# Reshaping a nanobody against a RelE/ParE family toxin

The target is a type II toxin-antitoxin system RelE/ParE family toxin from a Hyphomicrobiales bacterium.

Target sequence: MKVVLHPGVRSDLESILEWLASERPAAIEPLLRHIDEAIARLSAWPGVAPPVEFGSDIRVVALTRHPYRIFYRVARDAIQILHIRHTSRAPWEGGR

Starting nanobody: EVQLVESGGGLVQAGGSLRLSCVASGIDISDHILAWYRQPPGNERDWVATIIGDRTYYADSVKGRFTVSRDNAKNTLYLQMNSLEPEDTATYYCWDMNDRIWGQGTLVTVSS

Modelled complex:
């Protein structure tokens, strides 16, 4: 399935990489590799993760070796990657 | 038809400079997340640099010596490599994260 990166992913990665470049530069390369591997799995198996909640079209998958989650949506012809967020971030808020 | 093509590699003495180019065709890369990787002989592919919007990030081994940039009008990603060391010898690849495409690579050899 085709992959589409939402503008939110660019903003999220800018924030993540800026923090890592300052605090943990050695983590940048493995994070980028594991994000890419995770996106490849989602492209091959779009339904691998459950919706964030019942009735939501947003799904979430955790990176098993990093404290980050990938939020995505399955559209007709594409997997839309919406956000990459830290797992210790406050619980998901706002509407549905 | 969708391709990334690297060029600018070659043989250079330690301390020298090279500028690599990665020209995209069949896609517009102006708002994409782009990177340079390198594969030293007999080793795995290593991350070199990433450009996201106007922000750039570098591996520690190249920071201060290498500069990644892009020219959206030419649909081209660049890597300026200064103060080259023998350890920089590798095949250099560009990567487009949005379209998940590698270039074919350009060889850089740095002699002592």
């Amino acid at each position: 399935m085709k992959v589409v990166l939402h503008p939110g992913v660019r903003s999220d990665l800018e924030s993540i990489l800026e923090w890592l470049a300052s605090e943990r530069p050695a983590a940048i390369e493995p994070l980028l590799r594991h994000i890419d591997e995770a996106i490849a799995r989602l492209s091959a198996w779009p339904g691998v993760a459950p919706p964030v909640e019942f009735g939501s079209d947003i799904r979430v998958v955790a990176l098993t070796r990093h404290p980050y989650r990938i939020f995505y949506r399955v559209a007709r012809d594409a997997i839309q990657i919406l956000h990459i967020r830290h797992t210790s971030r406050a619980p998901w808020e706002g509407g549905r | 038809e969708v391709q990334l093509v690297e060029s600018g590699g070659g043989l250079v003495q330690a301390g020298g400079s090279l500028r690599l180019s990665c020209v995209a065709s069949g896609i517009d890369i102006s708002d994409h997340i782009l990177a340079w990787y390198r594969q030293p002989p007999g080793n795995e592919r290593d991350w070199v640099a990433t450009i996201i919007g106007d922000r750039t990030y570098y591996a520690d081994s190249v920071k201060g010596r290498f500069t990644v940039s892009r020219d959206n009008a030419k649909n081209t990603l660049y890597l300026q490599m200064n103060s080259l060391e023998p350890e920089d010898t590798a095949t250099y690849y560009c990567w487009d994260m949005n379209d998940r495409i590698w270039g074919q690579g350009t060889l850089v050899t740095v002699s002592s």

All structures and binding outcomes here are computed predictions, and none has been measured.

## Around the target helix from Arg10 to Ala21

What does Ile33Asn + Tyr57Met do to the bound state? In the starting nanobody, our first parent sequence, Ile33 in CDR1 rests against target Arg10, and Tyr57 in CDR2 against target Leu17. The complex is predicted to be strongly destabilised. No reliable pose emerges, so lost hydrophobic packing is only a possible cause.

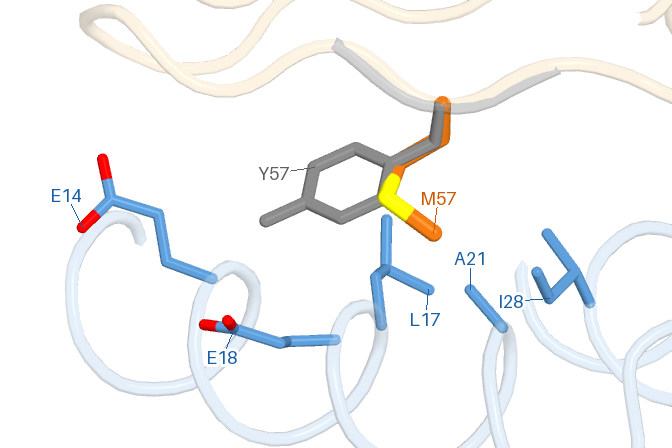
Tyr57Met is overlaid on the parent pose near target Leu17 and Glu18, with the old side chain gray, the new one orange and target residues blue. Throughout, dashed lines are the polar contacts of just the one model drawn; only those that persist from model to model count as bonds in the text.

After Asp31Trp + Tyr57Asn + Met97Tyr, does the nanobody bind more or less avidly? Its Asp31 grazes target Arg10, Tyr57 meets target Leu17, and Met97 in CDR3 lies against target Leu5 and Leu13. Far less avidly, the prediction says. The placement is uncertain, but polar asparagine and rigid tyrosine may be poor partners for these leucines.

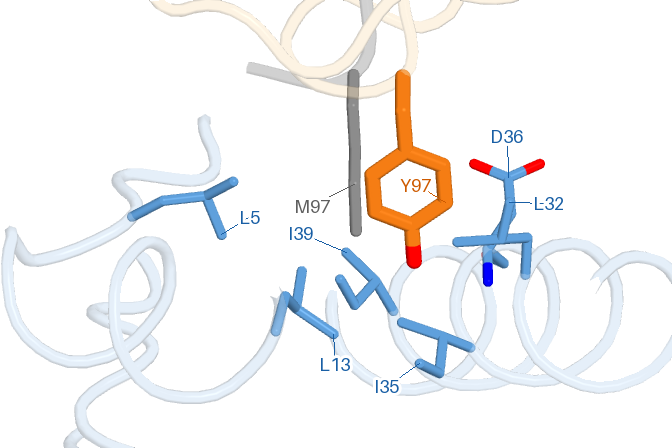
Met97Tyr is shown among target Leu5, Leu13, Leu32 and Ile35.

Which way does binding move with Ile52Gln? The nanobody's Ile52, in CDR2, nestles against target Arg10, Leu13 and Glu14. Predicted binding moves sharply downward. There is no dependable pose, but this lone mutation suggests that a polar amide cannot replace isoleucine's compact hydrocarbon surface.

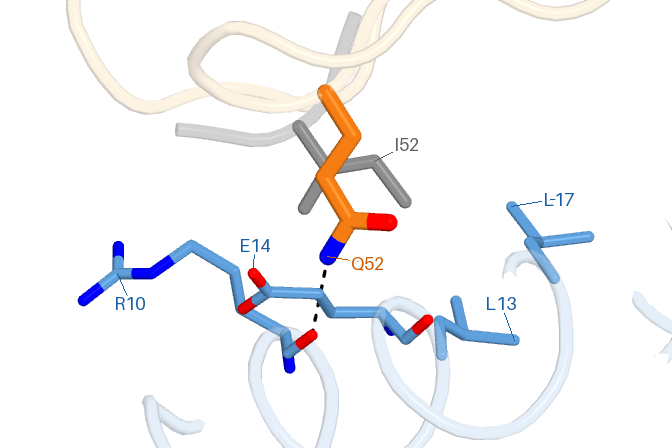
Ile52Gln appears beside target Arg10, Leu13, Glu14 and Leu17.

Does Asp31Gln hurt or help? The original CDR1 aspartate only skims target Arg10. It helps predicted binding, and this candidate becomes the parent sequence. The nanobody's Gln31 hydrogen-bonds to target Arg10, while its Tyr57 gains a hydrogen bond to target Glu18. Glutamine's extra reach may matter more here than aspartate's negative charge.

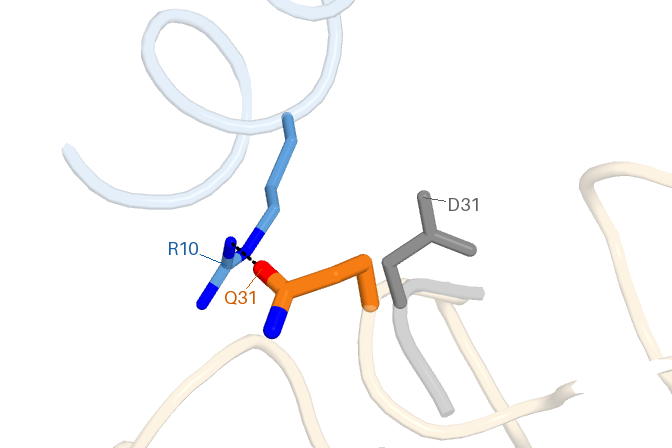
Asp31Gln is drawn with target Arg10.

Is Ile52Leu + Trp95Leu good or bad for binding? The nanobody's Ile52 touches target Arg10, Leu13 and Glu14, while Trp95 in CDR3 brushes target Asp36. Very bad, as computed. Leu52 keeps the same partners, but Leu95 makes no lasting contact, and the nanobody's Met97 loses target Leu5 and Leu13. The tryptophan may have braced CDR3, though the altered shape at 52 could also be responsible.

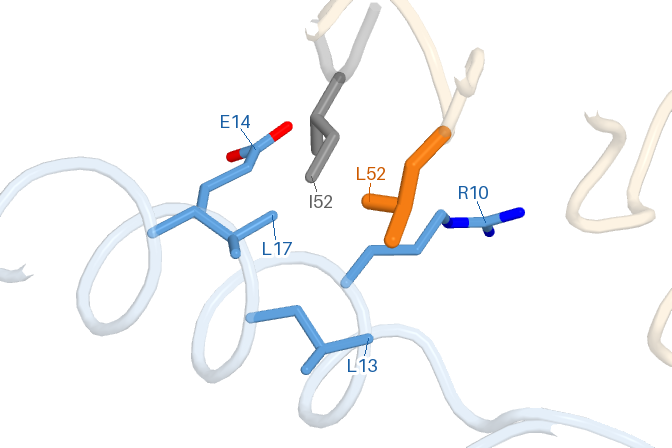
Ile52Leu is shown with target Arg10, Leu13, Glu14 and Leu17.

## CDR2, CDR3 and the target's strand

How does Thr50Asn + Asn98Tyr affect the bound state? The nanobody's Thr50 in CDR2 just reaches target Leu32, and Asn98 in CDR3 skirts target Val3 and Leu5. The modelled complex is much less stable. Without a trustworthy pose, contacts cannot explain why.

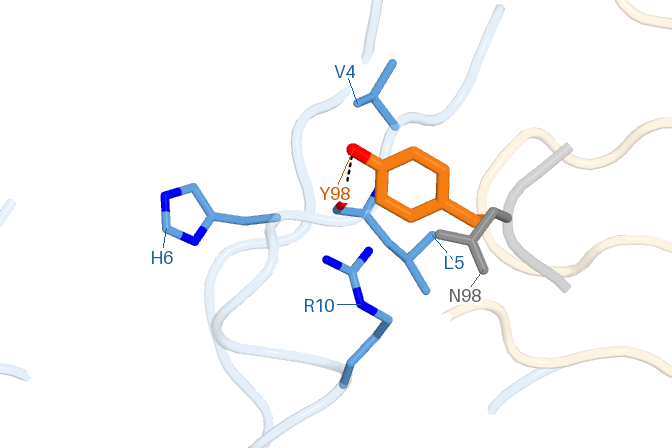
Asn98Tyr appears near target Val4, Leu5, His6 and Arg10.

Is binding more or less avid after Met97Gln + Arg100Leu? In CDR3, Met97 covers target Leu5 and Leu13, and Arg100 lies along target Val3 and Ile39. It is expected to be far less avid. The candidate finds no convincing placement. Glutamine may be too polar for the leucine patch, or leucine too short to replace arginine.

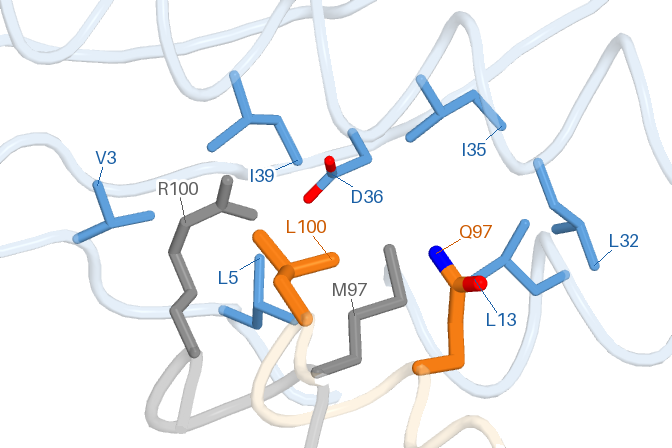
Met97Gln + Arg100Leu is drawn with target Val3, Leu5, Leu13, Asp36 and Ile39.

In which direction does Arg55His + Tyr57Phe + Arg100Tyr shift binding? The nanobody's Arg55 in CDR2 forms a salt bridge with target Glu18. Its Tyr57 hydrogen-bonds to that glutamate and touches target Leu17 and Ala21, while Arg100 meets target Val3 and Ile39. Computed binding falls steeply.

His55 now touches target Glu14 and hydrogen-bonds to Glu18, Phe57 contacts target Leu17 and Glu18, and Tyr100 spreads over target Val3, Asp36, Ile39 and Ala40. Plenty of contact remains, so the cost may lie in removing positive charges that face acidic surfaces.

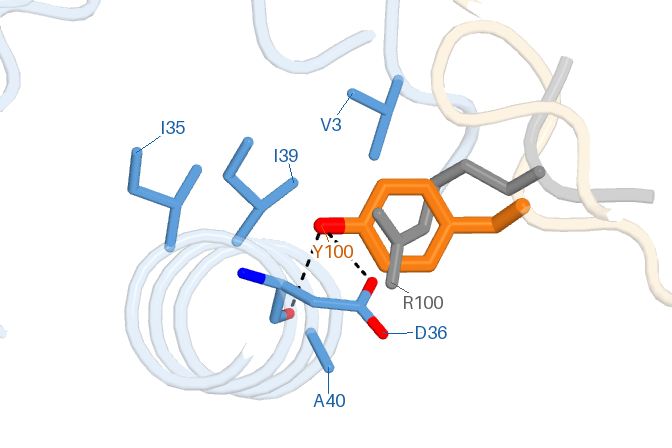
Arg100Tyr is shown beside target Val3, Asp36, Ile39 and Ala40.

## The surface around target Leu17

Does Ile52Lys + Tyr57Trp + Trp95Arg help or hurt? The nanobody's Ile52 sits against target Arg10, Leu13 and Glu14, Tyr57 engages target Leu17, Glu18 and Ala21, and Trp95 grazes target Asp36. It hurts predicted binding severely. No clear pose results, though burying lysine's charge at 52 is a plausible problem, given the earlier glutamine result.

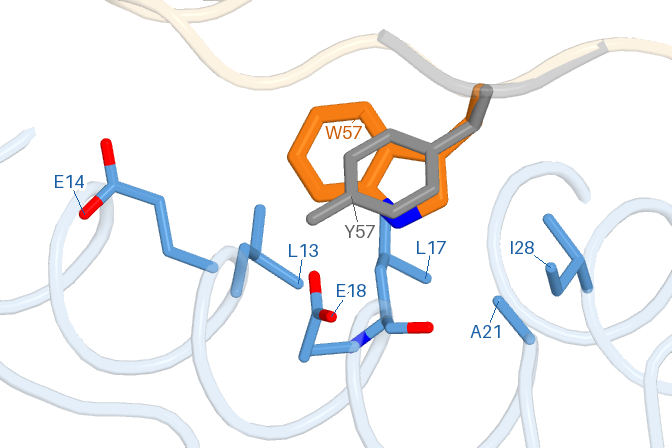
Tyr57Trp is superimposed on the parent pose near target Leu17, Glu18 and Ala21.

Is Gly53His + Tyr57Gly + Asn98Val good or bad news? The nanobody's Gly53 in CDR2 lightly touches target Arg10 and Glu14, Tyr57 covers target Leu17 and Ala21, and Asn98 skims target Val3 and Leu5. Bad, with a large predicted loss. The geometry is unresolved, but glycine at 57 leaves no side chain for packing, which probably contributes.

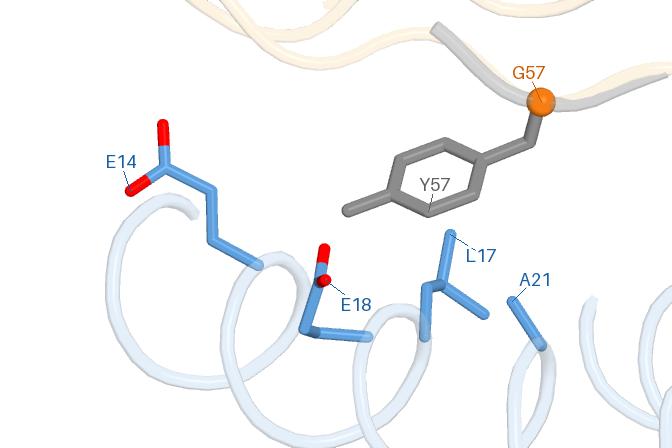
Tyr57Gly is laid onto the parent pose beside target Leu17, Glu18 and Ala21.

What happens to the bound state with Gln31Tyr + Gly53Glu + Tyr57Ser? The nanobody's Gln31 and Tyr57 hydrogen-bond to target Arg10 and Glu18 respectively, and Gly53 brushes target Arg10 and Glu14. It is heavily destabilised in the prediction. With no settled pose, the suspects include lost hydrogen bonds, lost ring packing and repulsion between the new glutamate and target Glu14.

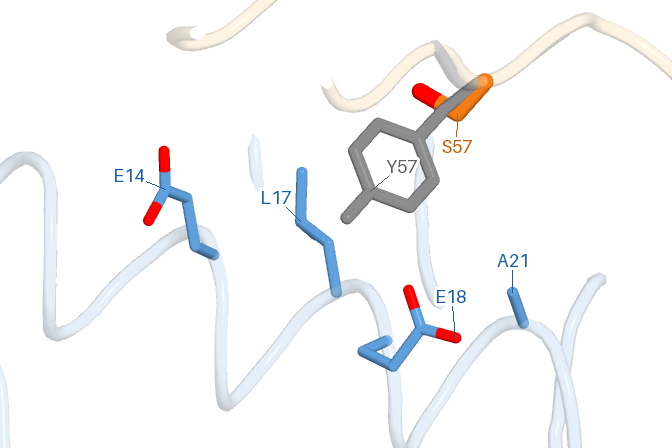
Tyr57Ser is placed on the parent pose near target Glu14, Leu17, Glu18 and Ala21.

Does Thr50Ala + Tyr57Trp + Arg100Ile make binding more or less avid? The nanobody's Thr50 scarcely meets target Leu32, Tyr57 engages target Leu17, Glu18 and Ala21, and Arg100 rests on target Val3 and Ile39. Much less avid, as modelled. No firm placement emerges. Tryptophan may be too bulky, or the arginine's reach and charge may be missed.

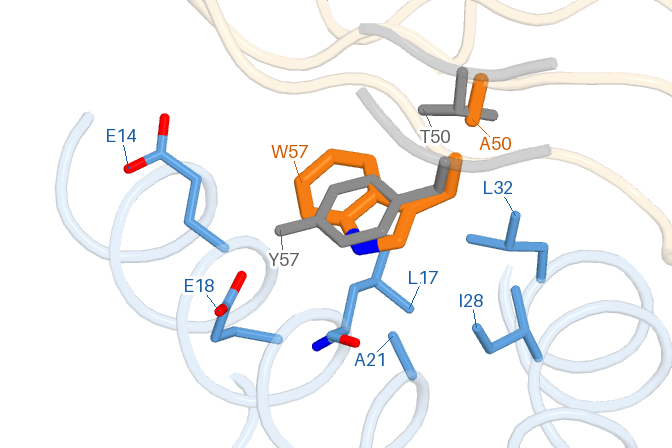
Thr50Ala + Tyr57Trp appears with target Leu17, Ala21, Ile28 and Leu32.

Which way does Tyr57Phe + Asn98Met take binding? The nanobody's Tyr57 lies on target Leu17 and Ala21 and hydrogen-bonds to Glu18, while Asn98 has only glancing contact with target Val3 and Leu5. Upward: predicted binding improves, and both mutations join Gln31 in the parent sequence.

Phe57 gives up the hydrogen bond but fits against target Leu17, Glu18 and Ala21. Met98 touches target Leu5 and Arg10, and its backbone hydrogen-bonds to that of Leu5. The nanobody's Arg55 also settles against target Glu14 and Glu18. Closer packing may explain the gain, although neither mutation is tested alone.

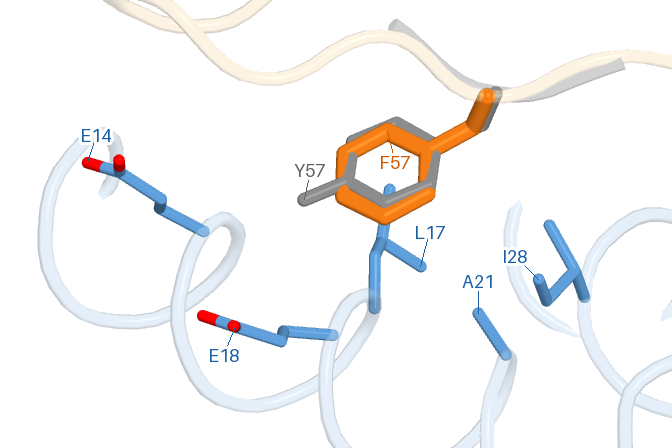
Tyr57Phe is drawn beside target Leu17, Glu18 and Ala21.

Does Ser30Lys + Phe57Tyr + Met98Phe hurt or help? The nanobody's Ser30 in CDR1 grazes target Arg10, Phe57 contacts target Leu17, Glu18 and Ala21, and Met98 engages target Leu5 and Arg10. It hurts computed binding greatly.

Lys30 stays at the fringe of target Arg10, Tyr57 touches target Leu17, Ala21 and Ile28, and Phe98 keeps only target Leu5, without the backbone bond. The nanobody's Arg55 loses its packing against target Glu14, although Arg100 gains target Ala40. Earlier parents tolerate Tyr57, so a rigid ring at 98 or repulsion between Lys30 and the target arginine may matter more.

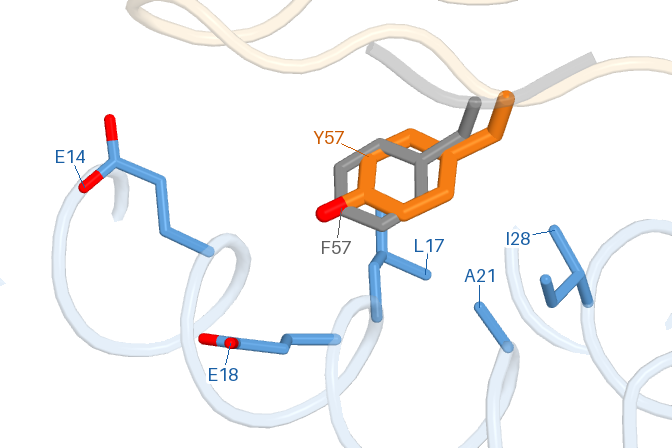
Phe57Tyr is shown near target Leu17, Ala21 and Ile28.

## The target's charged residues Arg10, Glu14 and Glu18

Is Ile52Ala + Arg55Gln + Arg100Gly good or bad for binding? The nanobody's Ile52 contacts target Arg10, Leu13 and Glu14, while Arg55 and Arg100 form salt bridges with target Glu18 and Asp36 respectively. Very bad, according to the prediction. No credible pose remains, plausibly because hydrophobic bulk and charge pairing disappear together.

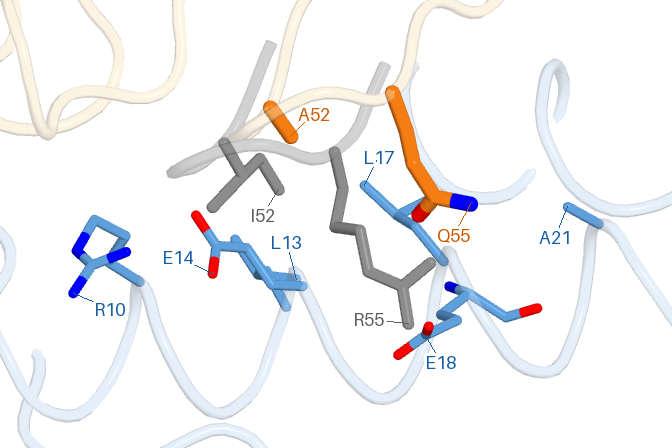
Ile52Ala + Arg55Gln appears with target Arg10, Leu13, Glu14 and Glu18.

How does the bound state respond to Gly53Asn + Arg55Lys + Met98Asn? The nanobody's Gly53 hardly reaches target Arg10, Arg55 touches target Glu14 and pairs with Glu18, and Met98 holds target Leu5 and Arg10. The complex is predicted to be stabilised, and all three mutations are kept.

Asn53 hydrogen-bonds to target Arg10 and Glu14, Lys55 forms salt bridges with target Glu14 and Glu18, and the nanobody's Gln31 adds a backbone hydrogen bond to target Arg10. The restored Asn98 retains packing against target Leu5 but loses the backbone bond and the Arg10 contact. The richer polar network may outweigh those losses, though the individual effects cannot be separated.

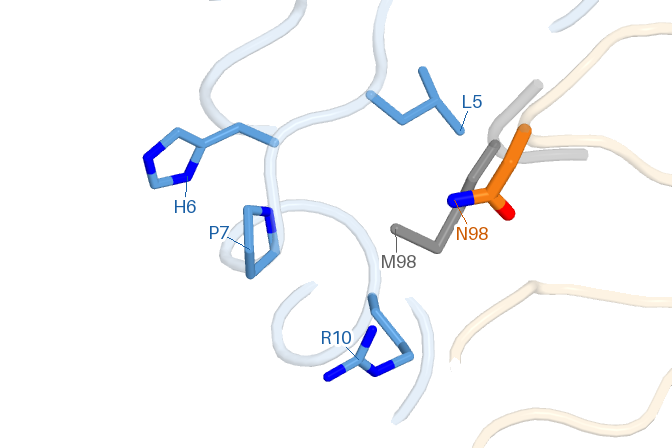
Met98Asn is drawn with target Leu5, His6, Pro7 and Arg10.

## The whole interface

The best design carries Asp31Gln + Gly53Asn + Arg55Lys + Tyr57Phe and is predicted to bind far better than the starting nanobody, with a confidently modelled interface.

Final nanobody: EVQLVESGGGLVQAGGSLRLSCVASGIDISQHILAWYRQPPGNERDWVATIINDKTFYADSVKGRFTVSRDNAKNTLYLQMNSLEPEDTATYYCWDMNDRIWGQGTLVTVSS

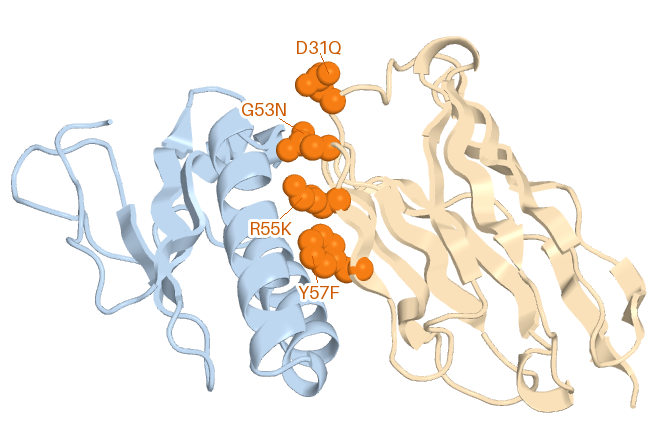
The final complex shows the target in pale blue and the nanobody in pale orange, with side chains that differ from the start as orange spheres.

The predictions favor a hydrophobic centre, with the nanobody's Ile52 against target Leu13, Met97 across target Leu5 and Leu13, and a phenylalanine or tyrosine ring at 57 over target Leu17. Its Ile33 leans on target Arg10, and framework Trp47, never mutated, covers target Ile28, Glu29 and Leu32.

Around that centre, they favor neutral amides at 31 and 53 to hydrogen-bond with target Arg10, a positive side chain at 55 for target Glu14 and Glu18, and arginine at 100 for target Asp36. Position 98 accommodates asparagine or methionine beside target Leu5.

They argue most directly against a polar residue at 52. Less certainly, because these mutations come in combinations, they also discourage removing or enlarging the ring at 57, replacing Trp95 or Met97, putting an aromatic residue at 98, and giving up the positive charges at 55 and 100.